The surface that this nanobody covers on its target, a sulfurtransferase TusA family protein from Desulfobacterales, is mostly helical, with a strand and a few loop residues at its borders. It mixes hydrophobic side chains, such as leucine and valine, with lysines and serines.

The target sequence: MSSNSKLDLTGVISPLCLLKCKSVLTGMKSGHVLEVLLQDSGVVEKLVKIIERSQDQVMESKMEKDLYRICIKKGSKT

The starting nanobody: QVQLVESGGGVVQAGGSLRLSCAASGSTLSGSVAAWYRQAPGNVRRLVAAILSDGDFINYEDSVRGRFTISRDNAENTVSLQMNSLKPEDTAIYYCNVWRYTLSRGEGYDSWGQGTQVTVSS

Folding the sequences together gives this model.
């Protein structure tokens, strides 16, 4: 139960990255974590801003060898 | 698996309007990213517009922004593209696309319709 769900968005065009990430989060249960892989720092910045305005929470943001790994915890609905 | 059928294409004069519809069967569209793509002769298939299942998040290609409107009707299990102020450059085969993520597989999956022709004459 503690393993993260993973979403590899490397190679996906910037406009779709945000939509796909949001789609996966919408279908996740509260408290579960999604690990997202991205290649574009601009997309990471936009994604973090969108999550900060939502019920979900960015748990970690890390860069390794030109890849960005963003961990997002699904929040509760109000 | 989702089956997708496009309709509403045809021939229209520049400045005119068309409404494309994509009917899904075999599964609901909830939890998906729905999109319209187009492919002009001799070109690659390109994204036109995309919409989330709840309709809150929408993206348009720059050349169609302000002229095209993507929408979805979850009760009817359809995605639509309203195309206004049509130009000859909009001539293409338009394809409906649905992308869905399967948590158990950790993978996304694309479904495609067969396409509907839109021809805009000057």
């Amino acid at each position: 139960m503690s393993s993260n769900s993973k979403l590899d968005l490397t190679g996906v065009i910037s406009p779709l990255c945000l939509l796909k990430c949001k789609s996966v989060l919408t279908g996740m249960k509260s408290g579960h974590v999604l690990e997202v892989l991205l290649q574009d720092s601009g997309v990471v910045e936009k994604l973090v801003k969108i999550i900060e305005r939502s019920q979900d929470q960015v748990m970690e943001s890390k860069m390794e060898k030109d890849l960005y790994r963003i961990c997002i915890k699904k929040g509760s609905k109000t | 698996q989702v089956q997708l059928v496009e309709s509403g294409g045809g021939v229209v004069q520049a400045g005119g309007s068309l409404r494309l519809s994509c009917a899904a069967s075999g599964s609901t569209l909830s939890g998906s990213v729905a999109a319209w793509y187009r492919q002009a002769p001799g070109n690659v298939r390109r994204l036109v517009a995309a919409i989330l299942s709840d309709g809150d998040f929408i993206n348009y290609e720059d050349s169609v922004r302000g002229r095209f409107t993507i929408s979805r009707d979850n009760a009817e299990n359809t995605v639509s593209l309203q195309m206004n102020s049509l130009k000859p450059e909009d001539t293409a085969i338009y394809y409906c696309n649905v992308w869905r993520y399967t948590l158990s597989r950790g993978e996304g999956y694309d479904s495609w319709g067969q396409g509907t022709q839109v021809t805009v004459s000057s």

All structures here are computed, and every statement about binding comes from a prediction of the interface, not a measurement. Residues are numbered sequentially along each chain, without an antibody numbering scheme.

In the starting model, the binder's Val33 in CDR1 and Leu52, Phe57 and Asn59 in CDR2 lie along the target helix between Pro15 and Ser23. Framework Leu47 meets target Ile13 and Leu16. From CDR3, Trp99, Tyr101 and Leu103 together cover target Lys6, Leu7, Lys20, Val24 and Met28. Each trial makes one or more substitutions in the best binder so far, called the parent sequence.

Trial 1 makes Trp99→Gln in CDR3, and the modelled interaction gets much weaker. The tryptophan lies against target Leu7, Lys20 and Val24, bridging strand and helix, whereas the glutamine variant cannot be placed with confidence. A smaller, polar side chain probably cannot replace that broad ring.

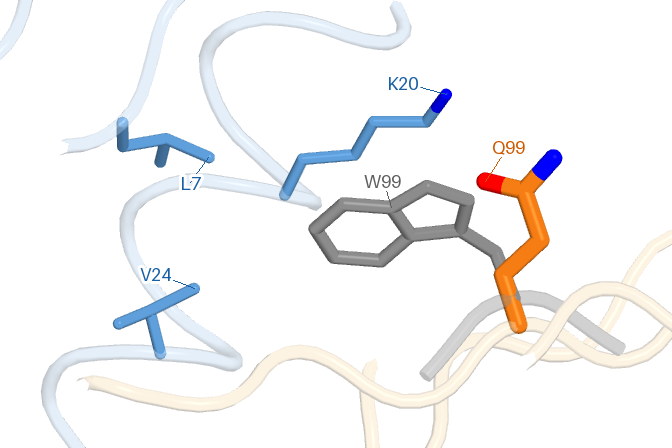
Trp99→Gln laid onto the parent's pose, with the old side chain gray, the new one orange and target Leu7, Lys20 and Val24 blue. In every panel, a dashed line is a polar contact in that particular model; the text goes by what most predictions agree on, which may be fewer bonds.

Trial 2 tries Leu52→Phe in CDR2, which greatly weakens the modelled interaction. Leucine touches target Leu19, Lys22 and Ser23, but with phenylalanine no reliable binding arrangement emerges. Both residues are hydrophobic, so the likely problem is the ring's bulk so close to the helix.

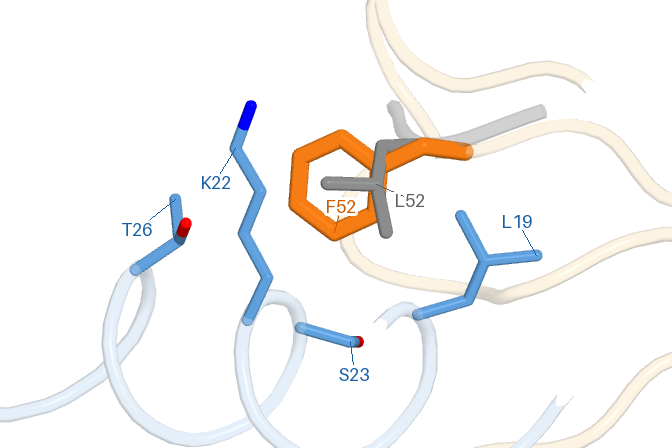
Leu52→Phe beside target Leu19, Lys22, Ser23 and Thr26.

With Val33→Gln in CDR1, trial 3 gives a far weaker modelled interaction. Valine rests against target Leu19 and Lys20, and the variant has no dependable pose. Glutamine may be too long and too polar for a site that holds a compact hydrocarbon.

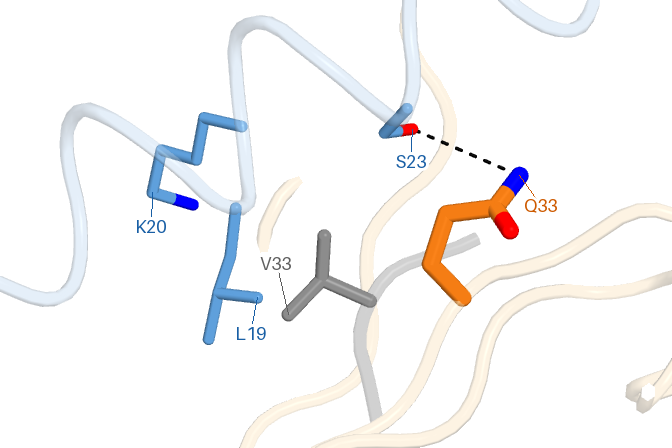
Val33→Gln near target Leu19, Lys20 and Ser23.

Trial 4 makes Leu52→Ser, and the modelled interaction gets stronger. Serine gives up the leucine's contact with target Lys22 and only grazes Leu19 and Ser23. However, the binder's neighbouring Ser53 now settles against target Ser23 and forms a backbone hydrogen bond to it. A small residue at 52 seems to let the loop approach the helix, which also fits the phenylalanine result. Ser52 joins the parent sequence.

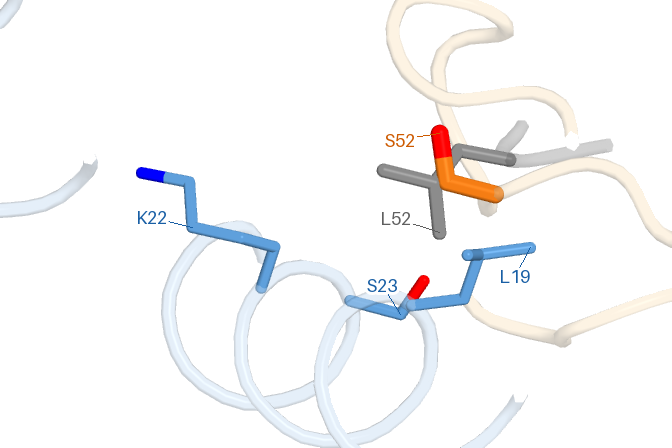
Leu52→Ser with target Leu19, Lys22 and Ser23.

In trial 5, Trp99→Asp leaves the modelled interaction much weaker. Aspartate forms a salt bridge with target Lys20 but loses the ring's contacts with Leu7 and Val24. A charged group pays a price for shedding water, and here the ion pair apparently cannot make up for the lost hydrophobic cover.

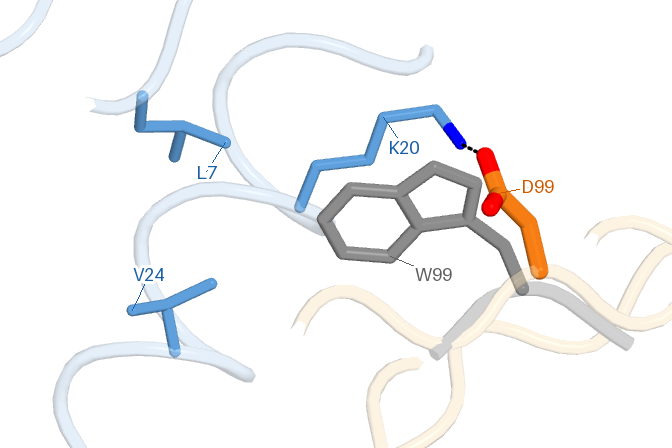
Trp99→Asp facing target Leu7, Lys20 and Val24.

Trial 6 combines Phe57→Asn + Tyr101→Leu, in CDR2 and CDR3, and the modelled interaction weakens sharply. Phe57 lies against target Leu19, Lys22 and Ile50, while asparagine merely brushes the first two. Leu101 still reaches target Leu7 and Val24 but loses Lys6, including the tyrosine's hydrogen bond to its backbone. The binder also shifts, and its Val33 leaves target Leu19. Either lost ring, or both, could be responsible.

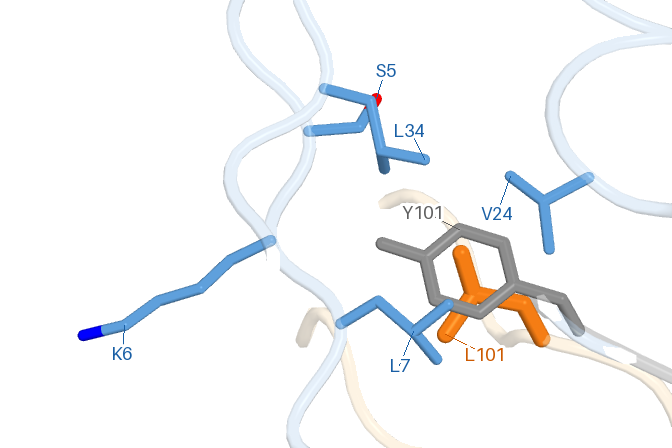
Tyr101→Leu among target Ser5, Lys6, Leu7, Val24 and Leu34.

Asn59→Ile in CDR2, trial 7, makes the modelled interaction weaker. Asparagine touches only target Pro15, and isoleucine adds Leu16 and Leu19. Elsewhere, though, binder Ser53 no longer nestles against target Ser23, and binder Phe57 loses target Ile50. The local gain may come at the cost of how the rest of the loop sits.

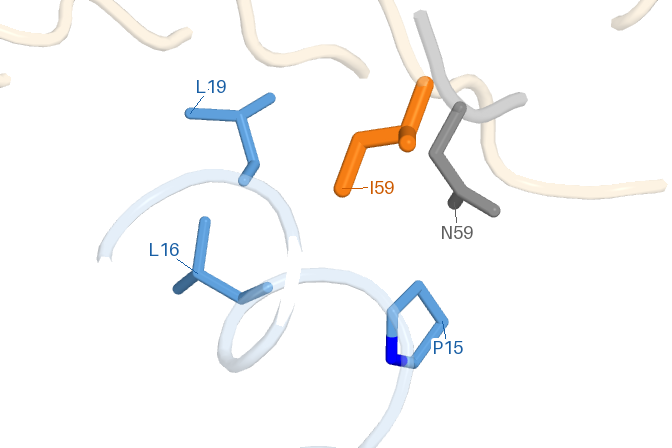
Asn59→Ile next to target Pro15, Leu16 and Leu19.

Trial 8 pairs Ser32→Tyr + Phe57→Leu, in CDR1 and CDR2, and the modelled interaction is essentially unchanged. Ser32 skims target Ser23, whereas tyrosine finds no lasting partner. Leu57 keeps the ring's contacts with target Leu19, Lys22 and Ile50 and adds Leu18, while binder Asp54 and Asp56 gain salt bridges to target Lys22. The contacts do not explain why these gains bring no benefit. Neither substitution is kept.

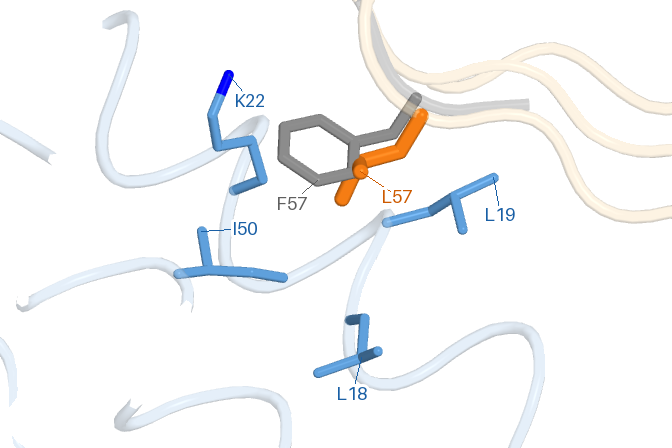
Phe57→Leu with target Leu18, Leu19, Lys22 and Ile50.

Trial 9 makes Ser32→Ala, and the modelled interaction stays about level. Only the faint touch on target Ser23 disappears, suggesting that this side chain contributes little. The parent sequence keeps its serine.

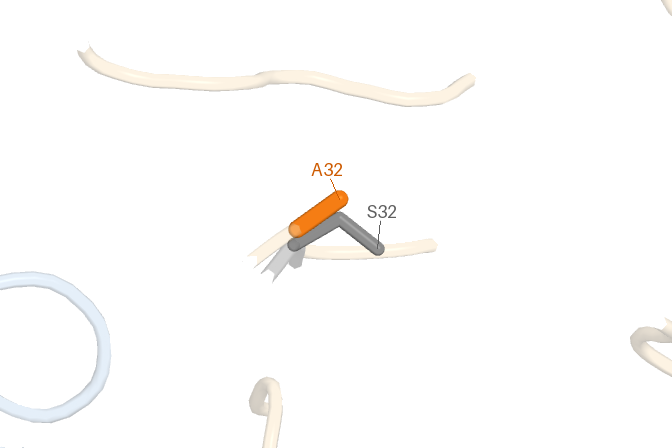
Ser32→Ala, with no target residue near enough to draw.

In trial 10, Ser53→Pro + Leu103→Phe, in CDR2 and CDR3, strengthens the modelled interaction. Leu103, which in the parent only grazes target Ser5, gives way to a ring lying across target Val24, Gly27 and Met28. Glycine has no side chain, so it plausibly leaves room for a flat aromatic group. Pro53 stays against target Ser23 but loses the backbone hydrogen bond, and binder Gly31 now makes one to that serine. Binder Trp99 also reaches it, and binder Asp56 forms a salt bridge with target Lys22. This trial cannot divide the credit, and both substitutions enter the parent sequence.

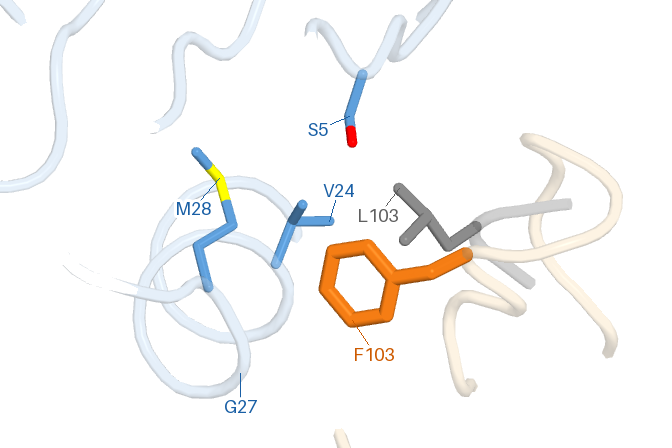
Leu103→Phe beside target Ser5, Val24, Gly27 and Met28.

Trial 11 introduces Asn59→Phe + Phe103→Asn, and the modelled interaction gets weaker. Phe59 touches only target Pro15, as asparagine does. Asn103 abandons target Val24, Gly27 and Met28 for a light touch on Ser5, and binder Trp99 loses target Ser23. A new hydrogen bond between the backbones of binder Gly106 and target Asp8 does not compensate. The uncovered hydrophobic patch is a plausible cause, though position 59 may contribute.

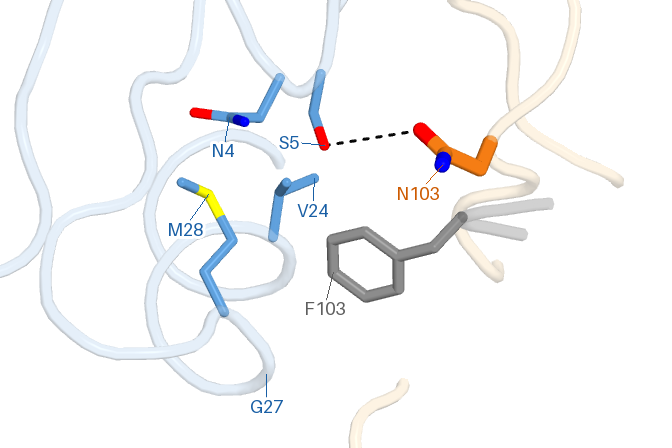
Phe103→Asn near target Asn4, Ser5, Val24, Gly27 and Met28.

Phe103→Ile, in trial 12, yields a weaker modelled interaction. Isoleucine holds on to target Met28 but misses Val24 and Gly27. Hydrophobic character alone seems insufficient without the ring's reach and flat face.

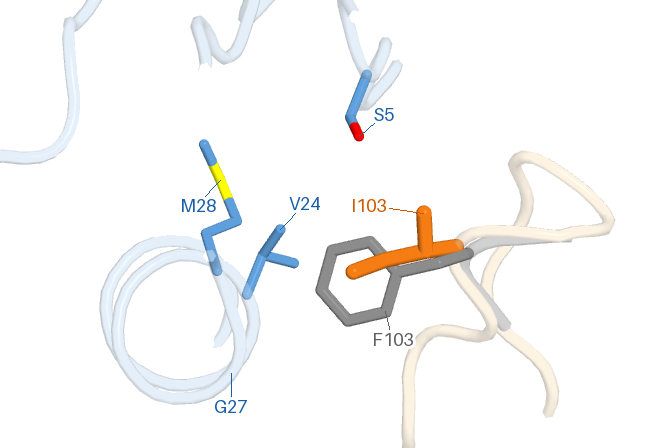
Phe103→Ile with target Ser5, Val24, Gly27 and Met28.

Trial 13 makes Phe57→Leu + Thr102→Ser + Ser104→Arg, and the modelled interaction gets stronger. Leu57 retains target Leu19 and Lys22 and trades Ile50 for Leu18. CDR3 positions 102 and 104 have no persistent target contact before or after. Since Leu57 also appears in the neutral trial 8, the contacts do not establish where the gain comes from. All three substitutions are carried forward.

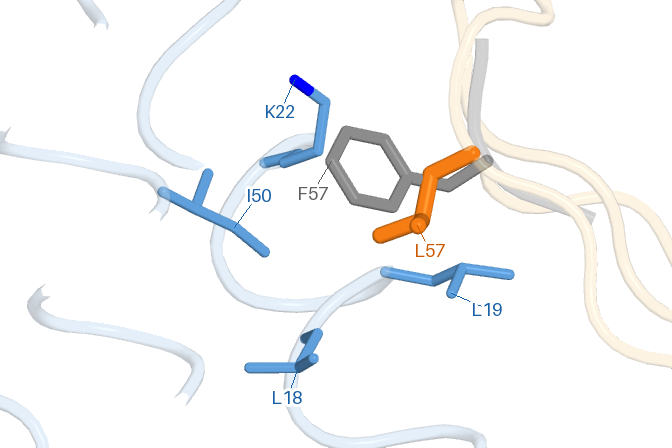
Phe57→Leu alongside target Leu18, Leu19, Lys22 and Ile50.

With Trp99→Glu in trial 14, the modelled interaction becomes far weaker. A salt bridge to target Lys20 replaces the ring's spread over Leu7, Lys20, Ser23 and Val24. Binder Phe103 picks up target Ser5, but binder Tyr101 loses its hydrogen bond and its hold on target Lys6 and Leu7. The tryptophan may therefore help position the tyrosine as well as cover the target.

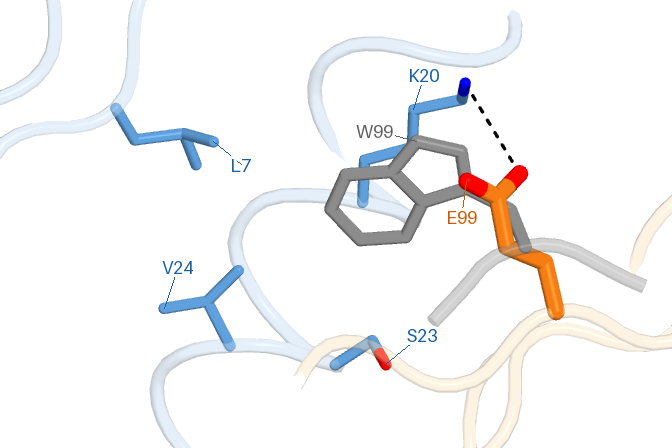
Trp99→Glu facing target Leu7, Lys20, Ser23 and Val24.

Trial 15 makes Phe103→Leu, and the modelled interaction weakens. Like isoleucine, leucine keeps target Met28 and loses Val24 and Gly27. This restores the starting residue while binder Pro53 stays, so it isolates position 103 and shows that the phenylalanine has a predicted benefit of its own.

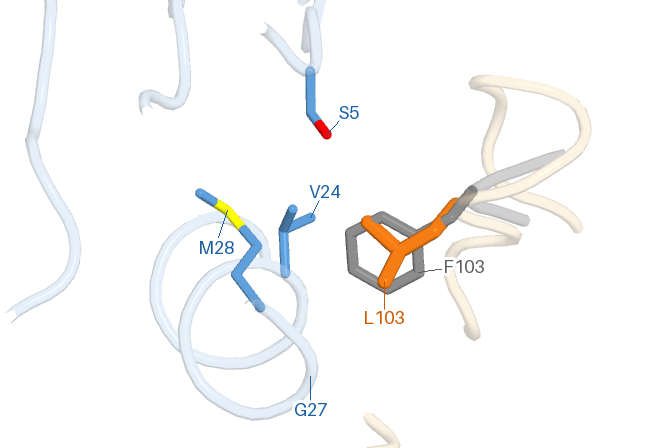
Phe103→Leu near target Ser5, Val24, Gly27 and Met28.

In trial 16, Leu57→Val + Phe103→Leu gives a weaker modelled interaction. The shorter valine keeps target Leu19 and Lys22 but misses Leu18, Leu103 meets only target Met28, and binder Tyr101 no longer leans on target Lys6. Because the substitution at 103 is unfavorable by itself, the effect of valine remains unclear.

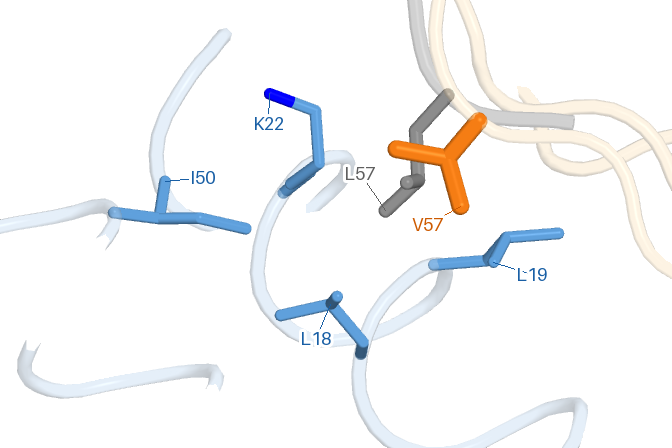
Leu57→Val beside target Leu18, Leu19, Lys22 and Ile50.

Trial 17 tries Tyr101→Asp, which makes the modelled interaction much weaker. Aspartate retains target Val24 but loses Lys6, Leu7 and the hydrogen bond to the strand's backbone. Binder Phe103 also comes away from target Val24, Gly27 and Met28. A short, charged side chain probably cannot span strand and helix, and it appears to unsettle the nearby part of CDR3.

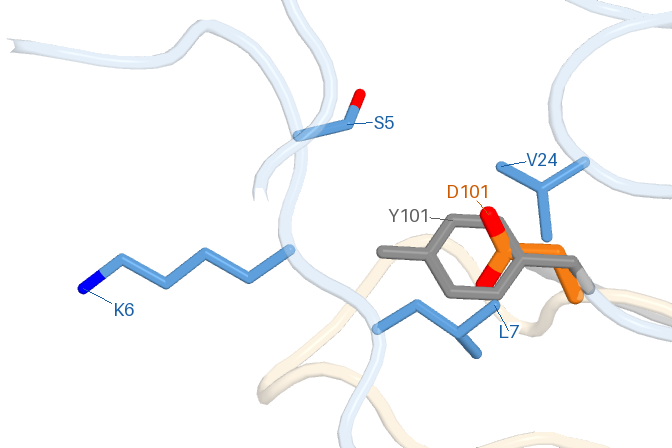
Tyr101→Asp with target Ser5, Lys6, Leu7 and Val24.

Ala50→Phe in CDR2, trial 18, greatly weakens the modelled interaction. Alanine scarcely reaches target Leu16 and Leu19, while phenylalanine presses on both and on Pro15, and binder Ser52 closes on target Leu19. Yet binder Gly31 and Pro53 lose their links to target Ser23, and binder Val33 loses target Lys20. The ring probably acts as a wedge, making contacts of its own while lifting others off the helix.

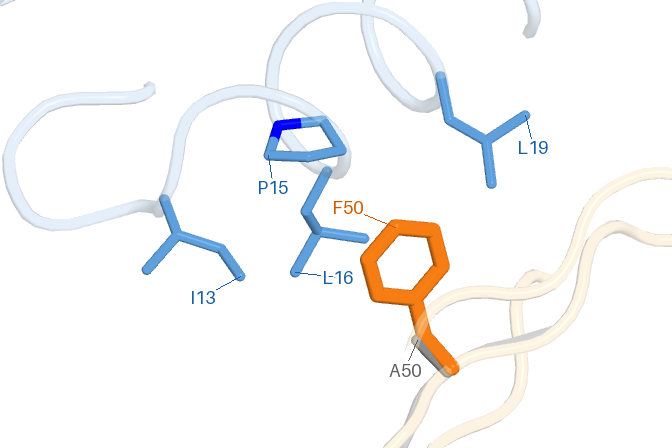
Ala50→Phe, with the parent laid onto the new pose, near target Ile13, Pro15, Leu16 and Leu19.

Trial 19 combines Gly31→Leu + Ser52→Lys + Trp99→Glu, one in each CDR, and the modelled interaction gets much weaker. In the parent, Gly31 makes its backbone hydrogen bond to target Ser23, Ser52 grazes target Leu19, and Trp99 covers target Leu7, Lys20, Ser23 and Val24. The variant has no trustworthy pose to compare. Glu99 alone is costly in trial 14, so the other two substitutions cannot be judged.

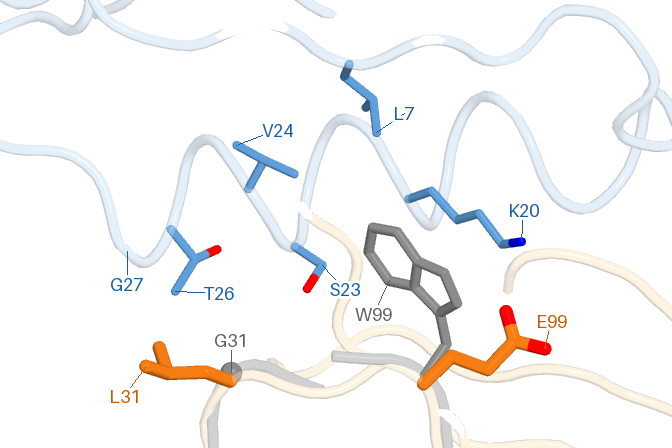
Trp99→Glu and Gly31→Leu laid onto the parent's pose, with target Leu7, Lys20, Ser23, Val24, Thr26 and Gly27.

The best design is the parent sequence set in trial 13, whose modelled interaction is far stronger than that of the starting nanobody and whose interface is predicted with confidence. It carries Leu52→Ser + Ser53→Pro + Phe57→Leu + Thr102→Ser + Leu103→Phe + Ser104→Arg.

Its sequence: QVQLVESGGGVVQAGGSLRLSCAASGSTLSGSVAAWYRQAPGNVRRLVAAISPDGDLINYEDSVRGRFTISRDNAENTVSLQMNSLKPEDTAIYYCNVWRYSFRRGEGYDSWGQGTQVTVSS

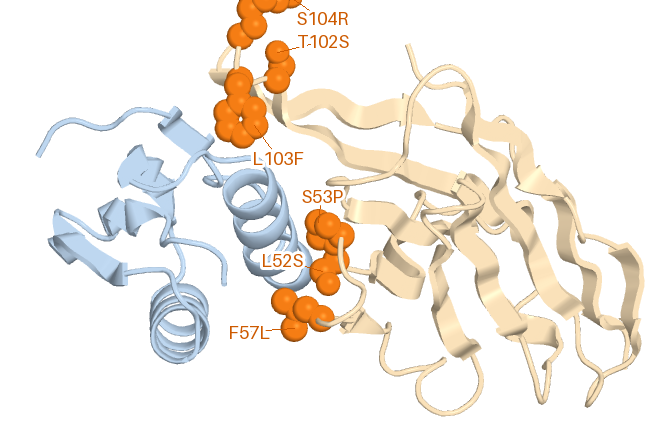
The final complex, with the target pale blue, the binder pale orange and the side chains that differ from the start as orange spheres.

Against this target, the predictions favor three aromatic residues in CDR3. Trp99 bridges the target's strand and helix, Tyr101 covers target Leu7 and Val24 while hydrogen bonding to the Lys6 backbone, and Phe103 lies over target Val24, Gly27 and Met28. Along the helix they favor compact binder residues, namely Val33, Ala50 and Ser52, with a hydrophobic leucine or phenylalanine at 57 and asparagine at 59. The best model also links binder Gly31 to target Ser23 and binder Asp56 to target Lys22, although no trial isolates the worth of either bond.

The predictions argue against bulky rings at binder positions 50 and 52, glutamine at 33, aliphatic replacements at 103, and polar or acidic replacements for the ring at 99, even when they pair with target Lys20. Aspartate at 101 fares just as poorly. Added contacts deserve caution when they displace existing ones, so each substitution is best judged across the whole modelled interface.